# Side-chain swaps in a minibinder against a CopZ zinc binding domain-containing protein

Target, a CopZ zinc binding domain-containing protein from a Rhodospirillaceae bacterium: MTEDSHSCCSSTPKTQPKKLPCPSHGGNCNEVALSTLNQHIKQPWELGFHDRRYFFCDDAACDVVYFADDGWQAGQGDVRTPVGQKDATGAATLCYCFGVTRRDVLADPAIKKYVMDQTKNKACACSTQNPSGLCCLKNFPK

Starting binder: GEERRRRRRQRRIEIIQMLKLMIYLIREVMRMAKNMPDEERKKYIKKFIRFLIRELKLIEELLEEQ

Folding the sequences together gives this model.
């Protein structure tokens, strides 16, 4: 059923390492597209036009949200979008396309099916709307 | 097929979001630049214009994949 939205959830193949360690907490982080970064950074015109790779830090305790392979980094204060992976509360956004929070899913387990169905009826833009660039369905609790 | 139709819808959503962001950012940049000295304003606006050109080229590429 979720196969149809898989293009939103897929990462592109790389010839270089797929992950790099976060400069702050040290854990491996997934690469994120510049187009995604531009949607969420407060002042994307200040990024410049560097030939570099960008990564998203999903660690809940870490203030770093994005970093690059050349040492550039951005914390939560540099990002316009509330990052659900950094928010332990019920207000945390799990699905940016449909505005679904952790509280919503915990209160009604059928919300995951709703999001899946809505994704089938509308194009999902998780690659840009989700700060991680990844499919939001993977953020839902089981 | 239906997968192709879903991909086209996804691209339209992405394009709309990129356009909405650009409109918002244009307003913010104009407000910030309004109070800048002339030389600083010129450099600031040039940097922003280069960003907009890059974004518009990306939108054009997304449209041409039909």
């Amino acid at each position: 059923m979720t196969e149809d939205s898989h293009s939103c959830c897929s990462s592109t193949p790389k010839t270089q390492p797929k992950k790099l360690p976060c400069p702050s907490h040290g854990g491996n982080c997934n690469e994120v597209a510049l187009s995604t970064l531009n949607q969420h950074i407060k002042q994307p015109w200040e990024l410049g036009f560097h030939d570099r790779r960008y990564f998203f830090c999903d660690d809940a305790a870490c203030d770093v949200v994005y970093f690059a392979d050349d040492g550039w980094q951005a914390g939560q204060g540099d990002v316009r979008t509330p990052v659900g992976q950094k928010d332990a509360t019920g207000a945390a956004t799990l699905c940016y396309c449909f505005g679904v929070t952790r509280r919503d899913v915990l209160a009604d387990p059928a919300i995951k099916k709703y999001v899946m169905d809505q994704t089938k009826n509308k194009a999902c833009a998780c690659s840009t709307q989700n700060p991680s660039g990844l499919c939001c369905l993977k953020n839902f609790p089981k | 097929g239906e997968e192709r139709r879903r991909r086209r819808r996804q691209r339209r959503i992405e394009i709309i979001q990129m356009l909405k962001l650009m409109i918002y950012l244009i307003r913010e940049v104009m407000r910030m630049a309004k109070n800048m000295p002339d030389e600083e304003r010129k450099k600031y606006i040039k940097k922003f214009i280069r960003f907009l050109i890059r974004e518009l080229k990306l939108i054009e590429e997304l449209l041409e994949e039909q």

The 66-residue binder met the target with two helices. Its first helix ran from the target's Asn121–Gln129 segment past Gln39 to Pro44 and Trp45, while its second faced the target's Asn38, Trp45, Glu46 and Phe49. All structures and outcomes here were computed, and none was tested experimentally.

Each step applied swaps to the running best, initially the starting binder. Swaps were carried forward only where stated.

## Step 1: Y44D+F48W

Binder Tyr44 and Phe48 both packed against target Trp45. Incorporating Y44D+F48W was predicted to reduce affinity sharply, and no reliable pose emerged. A short carboxylate and a bulkier ring may have disturbed the fit around Trp45, although their effects could not be separated.

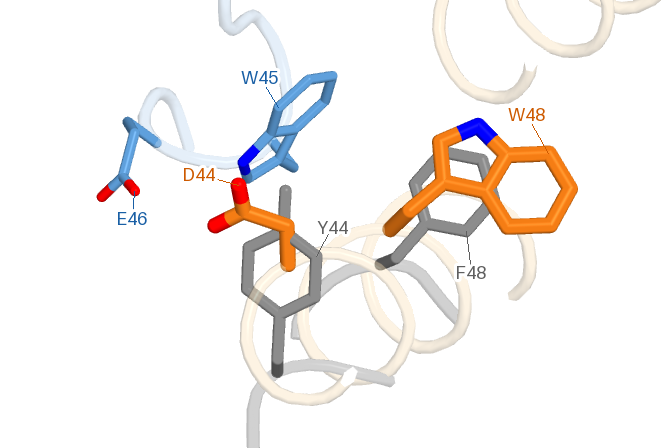
Y44D+F48W near target Trp45 and Glu46, with old side chains gray, new ones orange and target residues blue. In every panel, a dashed line is a polar contact in that particular model; the discussion ignores those that don't recur across predictions.

## Step 2: R9G+R50L

Binder Arg9 hydrogen-bonded to the backbone of target Asn121 and lay against Ala123; binder Arg50 rested on target Phe49. R9G+R50L was predicted to roughly preserve affinity. Gly9 only grazed target Lys122, and Leu50 made no lasting contact. Either both arginines were dispensable or the swaps offset each other.

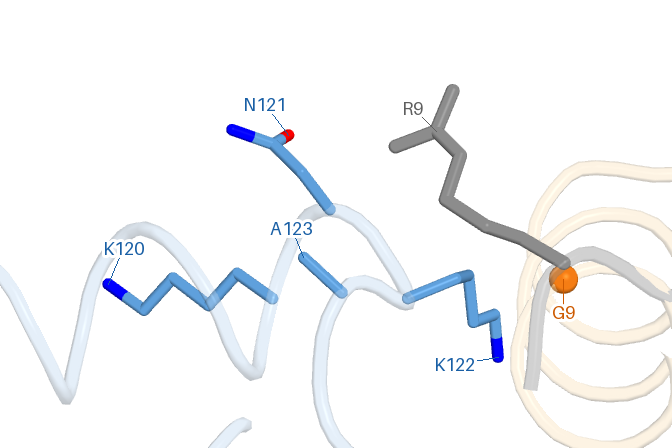
R9G beside target Lys120, Asn121, Lys122 and Ala123.

## Step 3: E14D+F48Q

Binder Glu14 hydrogen-bonded to target Ser127, and binder Phe48 lay against target Trp45. The E14D+F48Q variant bound far worse in the prediction, with no dependable placement. Aspartate may have fallen short of Ser127, or glutamine may have poorly replaced an aromatic partner for Trp45.

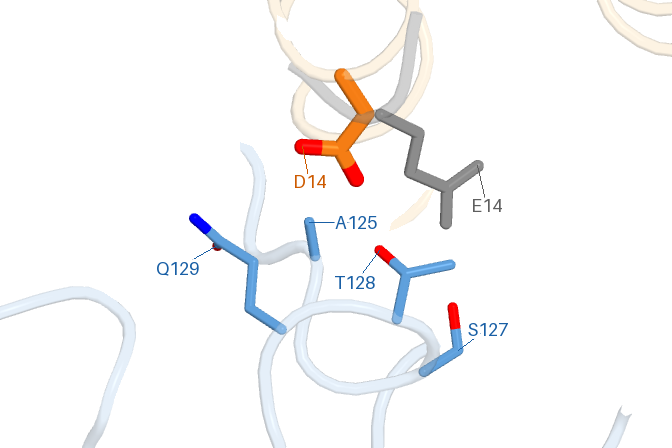
E14D overlaid on the earlier pose, near target Ala125, Ser127, Thr128 and Gln129.

## Step 4: Q10M+K47F

Binder Gln10 touched target Cys8 and hydrogen-bonded to the Cys124 backbone. Binder Lys47 packed against target Trp45 and Glu46, forming a salt bridge with the latter. The Q10M+K47F variant was expected to associate much less readily than the running best. Its pose was unresolved, plausibly because the nonpolar replacements could supply neither polar interaction.

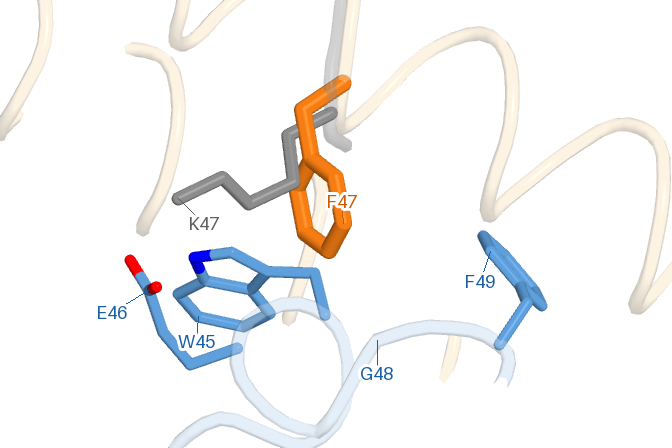
K47F overlaid on the earlier pose, near target Trp45, Glu46, Gly48 and Phe49.

## Step 5: Y24F+F51H

Binder Tyr24 brushed target Arg80, while binder Phe51 nestled against target Asn38, Pro44 and Trp45. With Y24F+F51H, predicted binding fell steeply and no credible complex formed. A smaller, more polar ring at the well-packed position 51 seemed the likelier cause, though the lost tyrosine hydroxyl could have contributed.

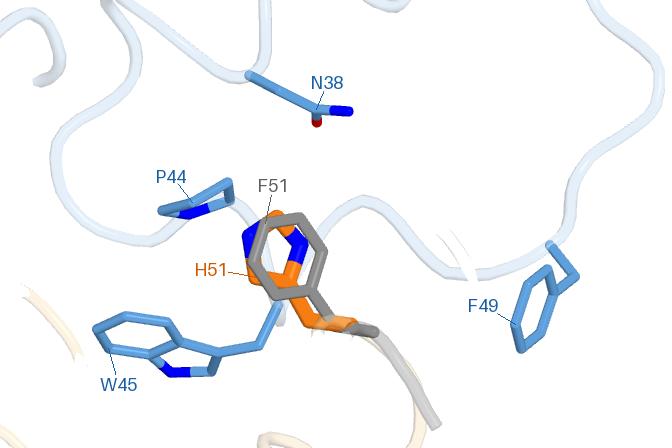
F51H among target Asn38, Pro44, Trp45 and Phe49.

## Step 6: M18V+R54E

Binder Met18 skimmed target Gln39, and binder Arg54 rested on target Phe49. Incorporating M18V+R54E was predicted to boost affinity, and the variant became the running best.

Neither new residue held a steady contact. Elsewhere, binder Arg7 gained packing against target Lys122, while binder Ile13 lost it with target Ala125. These contacts did not readily explain the gain.

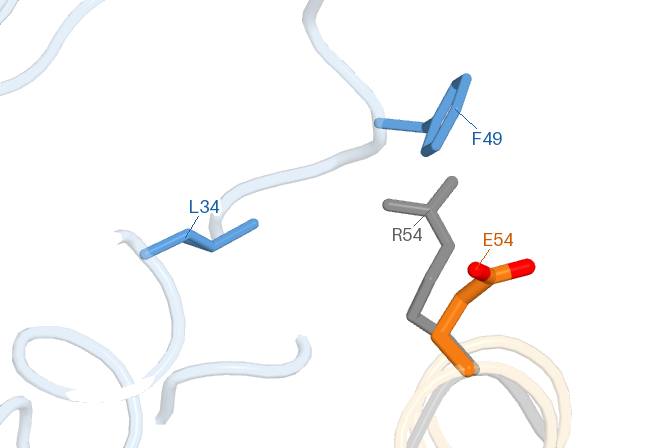
R54E near target Leu34 and Phe49.

## Step 7: E3L+L25V

Binder Glu3 scarcely reached target Lys122, whereas binder Leu25 sat against target Pro44 and Trp45. E3L+L25V was predicted to weaken affinity greatly, leaving no reliable pose. Valine is shorter than leucine and less suited to helices, so it may have loosened this hydrophobic patch; an effect of E3L could not be excluded.

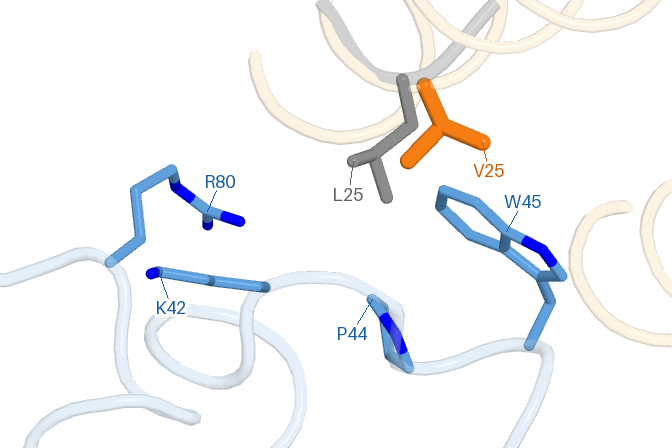
L25V overlaid on the earlier pose, near target Lys42, Pro44, Trp45 and Arg80.

## Step 8: R9Y+R50H

Binder Arg9 engaged the target's Asn121 backbone and Ala123, while binder Arg50 now only grazed target Phe49. The modelled R9Y+R50H interface bound worse.

His50 packed against Phe49, but Tyr9 found no steady partner. Binder Arg6 also lost target Asn121 and Lys122, and binder Gln10 lost Lys122. Loosening along this target loop may have outweighed the new ring contact.

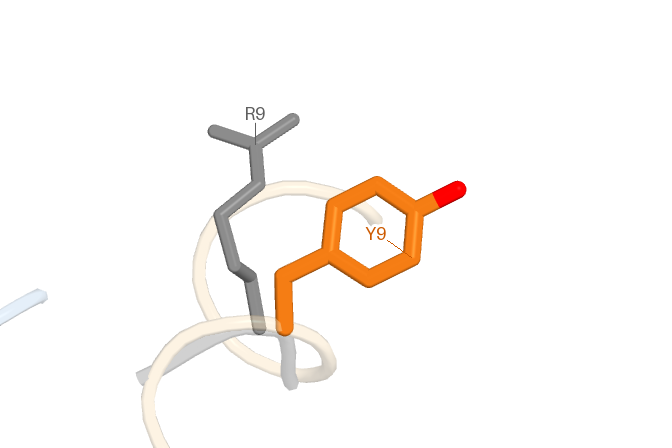
R9Y with the old binder overlaid on the new pose, and no target residue close enough to draw.

## Step 9: R6Q+Q17M

Binder Arg6 lay along target Asn121 and Lys122, and binder Gln17 against target Gln129. The R6Q+Q17M variant was expected to associate less readily.

Met17 still touched Gln129, but Gln6 made no lasting contact. Binder Arg7 lost target Lys122, and binder Ile13 lost target Cys124. The shorter side chain at position 6 may have weakened the hold on the loop.

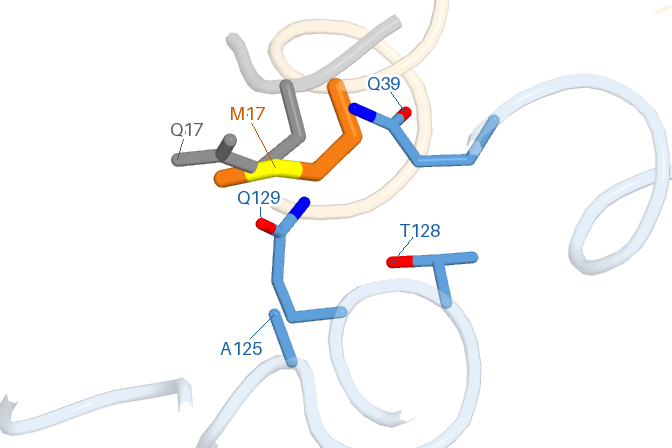
Q17M near target Gln39, Ala125, Thr128 and Gln129.

## Step 10: R9E+E14D

Binder Arg9 contacted the target's Asn121 backbone and Ala123; binder Glu14 by now just brushed target Ser127. With R9E+E14D, computed binding dropped sharply and the pose became uncertain. Glutamate cannot donate a hydrogen bond to a backbone carbonyl, but glycine had been tolerated here, so the added negative charge or the shortened residue 14 may have mattered more.

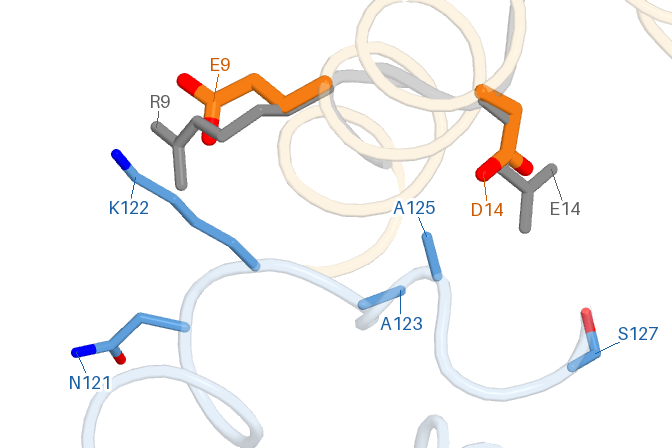
R9E+E14D near target Asn121, Lys122, Ala123, Ala125 and Ser127.

## Step 11: Y24D+F51D

Binder Tyr24 now packed against target Arg80, and binder Phe51 against target Asn38, Pro44 and Trp45. Incorporating Y24D+F51D was predicted to cut affinity severely, and no trustworthy pose remained. Removing both rings probably sacrificed packing, and aspartate would be costly to bury beside proline and tryptophan.

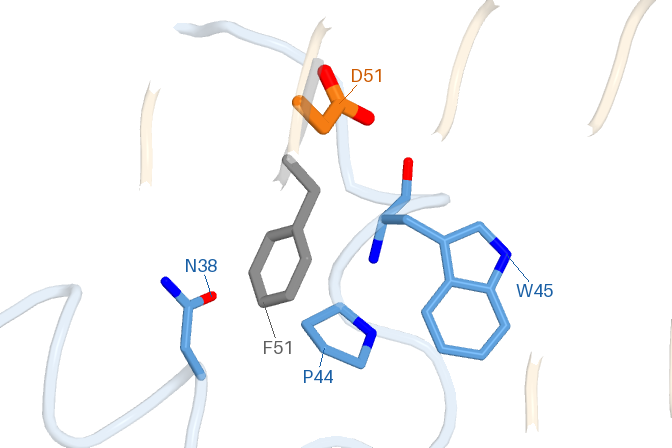
F51D overlaid on the earlier pose, near target Asn38, Pro44 and Trp45.

## Step 12: L21E+L25F

Binder Leu21 touched target Gln39, and binder Leu25 touched target Pro44 and Trp45. L21E+L25F was predicted to lower affinity greatly, with no settled binding mode. Glutamate may have been hard to bury, or phenylalanine too large. Together with step 7, this suggested a narrow size preference at position 25.

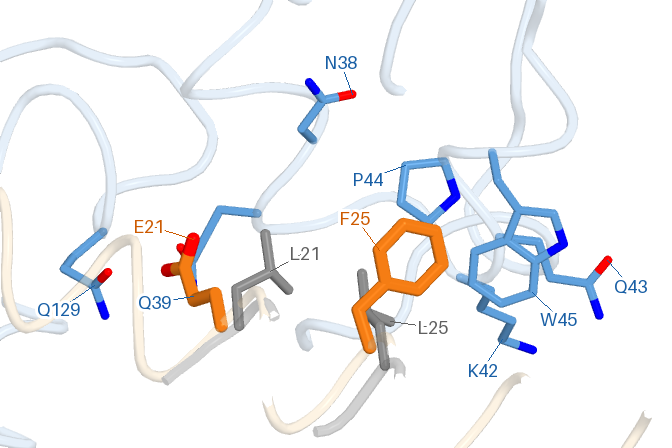
L21E+L25F overlaid on the earlier pose, near target Asn38, Gln39, Pro44 and Trp45.

## Step 13: K47N+F48W

Binder Lys47 formed a salt bridge with target Glu46, and binder Phe48 adjoined target Trp45. The K47N+F48W variant bound far worse in the model and could not be placed reliably. Asparagine removed the charge pairing, and tryptophan may have crowded Trp45; either could account for the decline.

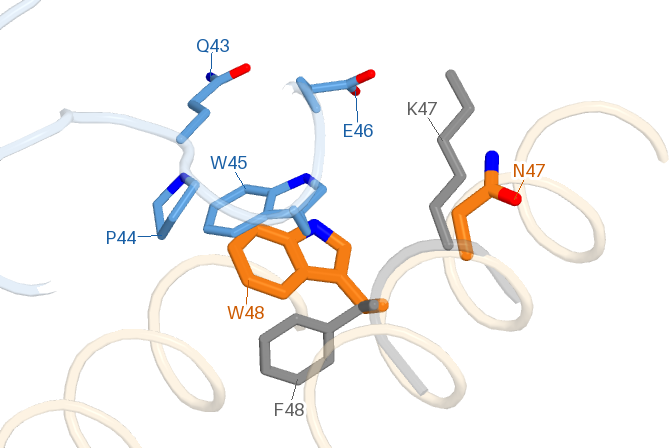
K47N+F48W overlaid on the earlier pose, near target Gln43, Pro44, Trp45 and Glu46.

## Step 14: R9A+L21M

Binder Arg9 met the target's Asn121 backbone and Ala123, and binder Leu21 leaned on target Gln39. The R9A+L21M variant was predicted to associate less readily than the running best.

Met21 reached target Asn38 as well as Gln39, but Ala9 had no steady contact, and binder Arg7 and Gln10 both lost target Lys122. The extra packing apparently failed to offset a looser hold on the loop.

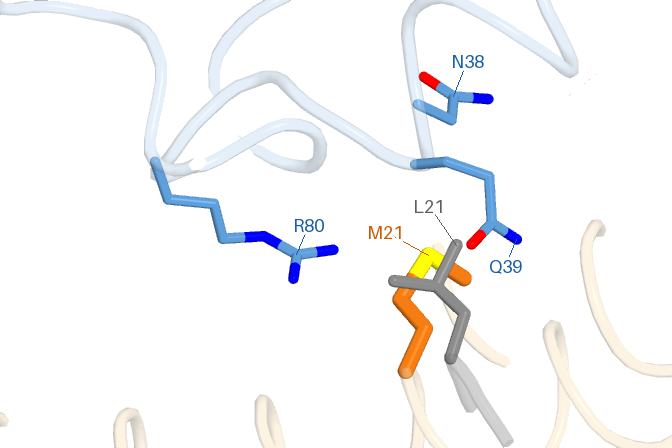
L21M near target Asn38, Gln39 and Arg80.

## Step 15: L21N+E54Q

Binder Leu21 packed against target Gln39, while binder Glu54 lacked a steady partner. With L21N+E54Q, predicted binding rose, and both swaps entered the running best.

Asn21 kept that packing and hydrogen-bonded to the target's Gln39, Arg80 and Asn38 backbone. Gln54 only skimmed target Leu34, Asn38 and Phe49. Binder Ile13 regained target Ala125, binder Glu14 packed against target Thr128, and binder Glu55 hydrogen-bonded to Gln39. A compact amide that both donates and accepts hydrogen bonds plausibly suited this polar site, although L21N was not tested alone.

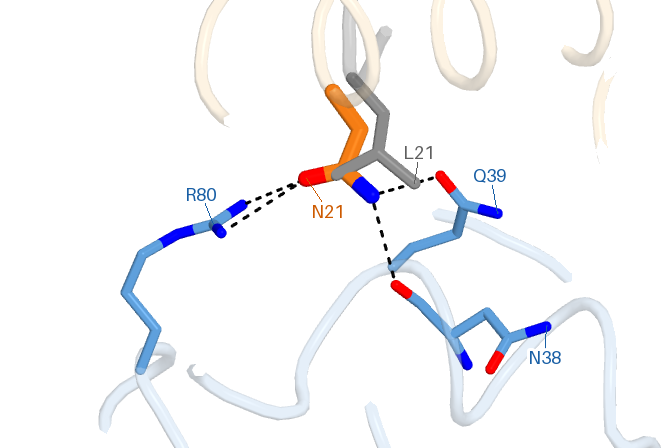
L21N among target Asn38, Gln39 and Arg80.

## Step 16: E55V+L58M

Binder Glu55 hydrogen-bonded to target Gln39, and binder Leu58 rested on target Ser35. Incorporating E55V+L58M was predicted to reduce affinity drastically, with no convincing pose. Valine could not sustain the hydrogen bond, which seemed more consequential than the conservative swap at position 58.

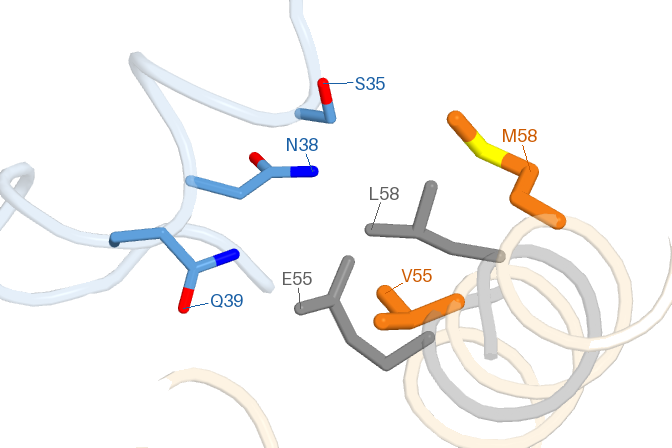
E55V+L58M overlaid on the earlier pose, near target Ser35, Asn38 and Gln39.

## Step 17: Q10L

Binder Gln10 lay against target Lys122. Compared with the running best, Q10L was predicted to reduce affinity.

Leu10 packed against target Ala123 and Cys124 instead, while binder Arg6 lost Lys122 and binder Ile13 lost Cys124. As a lone swap, it implicated position 10 directly: a polar amide probably matched the loop's backbone better than a hydrocarbon did.

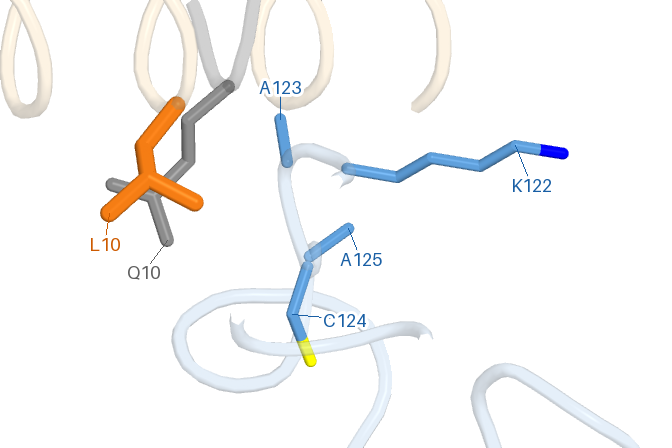
Q10L beside target Lys122, Ala123, Cys124 and Ala125.

## Step 18: Y44E

Binder Tyr44 packed against target Trp45. The Y44E variant was predicted to bind better and became the running best.

Glu44 hydrogen-bonded to Trp45, presumably through the indole NH, and binder Met32 regained its packing against that ring. These gains apparently outweighed the nearby like charge of target Glu46. The aspartate in step 1 may have been too short, or its effect masked by F48W.

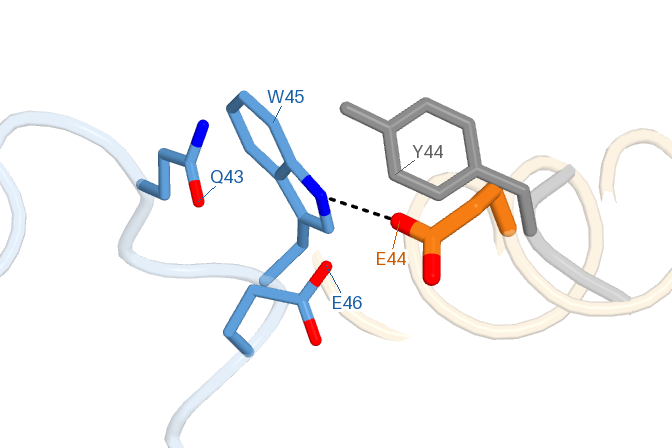
Y44E near target Gln43, Trp45 and Glu46.

## The final design

The best design overall carried M18V+L21N+Y44E+R54Q, position 54 having passed through glutamate. It had a confidently modelled interface and was predicted to bind far better than the starting binder.

Final binder: GEERRRRRRQRRIEIIQVLKNMIYLIREVMRMAKNMPDEERKKEIKKFIRFLIQELKLIEELLEEQ

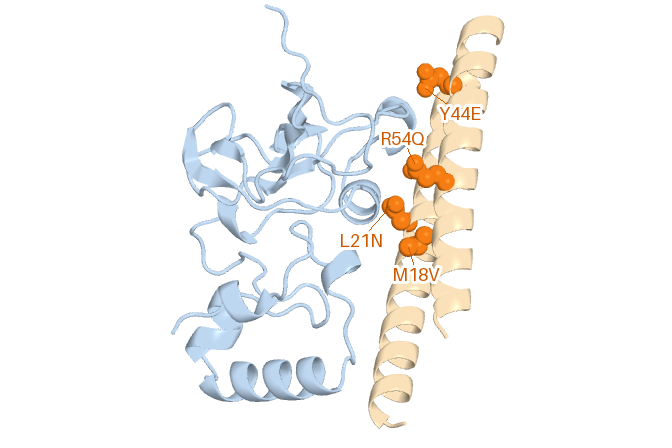
The final complex, with the target pale blue, the binder pale orange and side chains that differ from the start as orange spheres.

## What the target wants from a binder

The predictions favored a close hydrophobic fit around target Pro44 and Trp45, supplied by binder Leu25, Phe48 and Phe51, with Val29 and Met32 alongside. At the rim, they favored glutamate at binder position 44 to hydrogen-bond to Trp45, and lysine at 47 to pair with target Glu46.

The target's Asn38, Gln39 and Arg80 appeared to want polar partners, notably binder Asn21 and Glu55, with binder Tyr24 covering Arg80. Along the target's Asn121–Gln129 segment, the better models kept long polar side chains at binder positions 6, 9, 10 and 14, beside the nonpolar Ile13. Arg9 was the least clear-cut, since one variant lost it without a predicted penalty.

The predictions argued against resizing binder residues 25 and 48, making 48 or 51 polar, removing the charge at 47, shortening Glu14, or placing hydrophobic residues at 10 and 55. Only the preferences at positions 10 and 44 rested on single swaps; the rest were inferred from paired swaps and modelled contacts.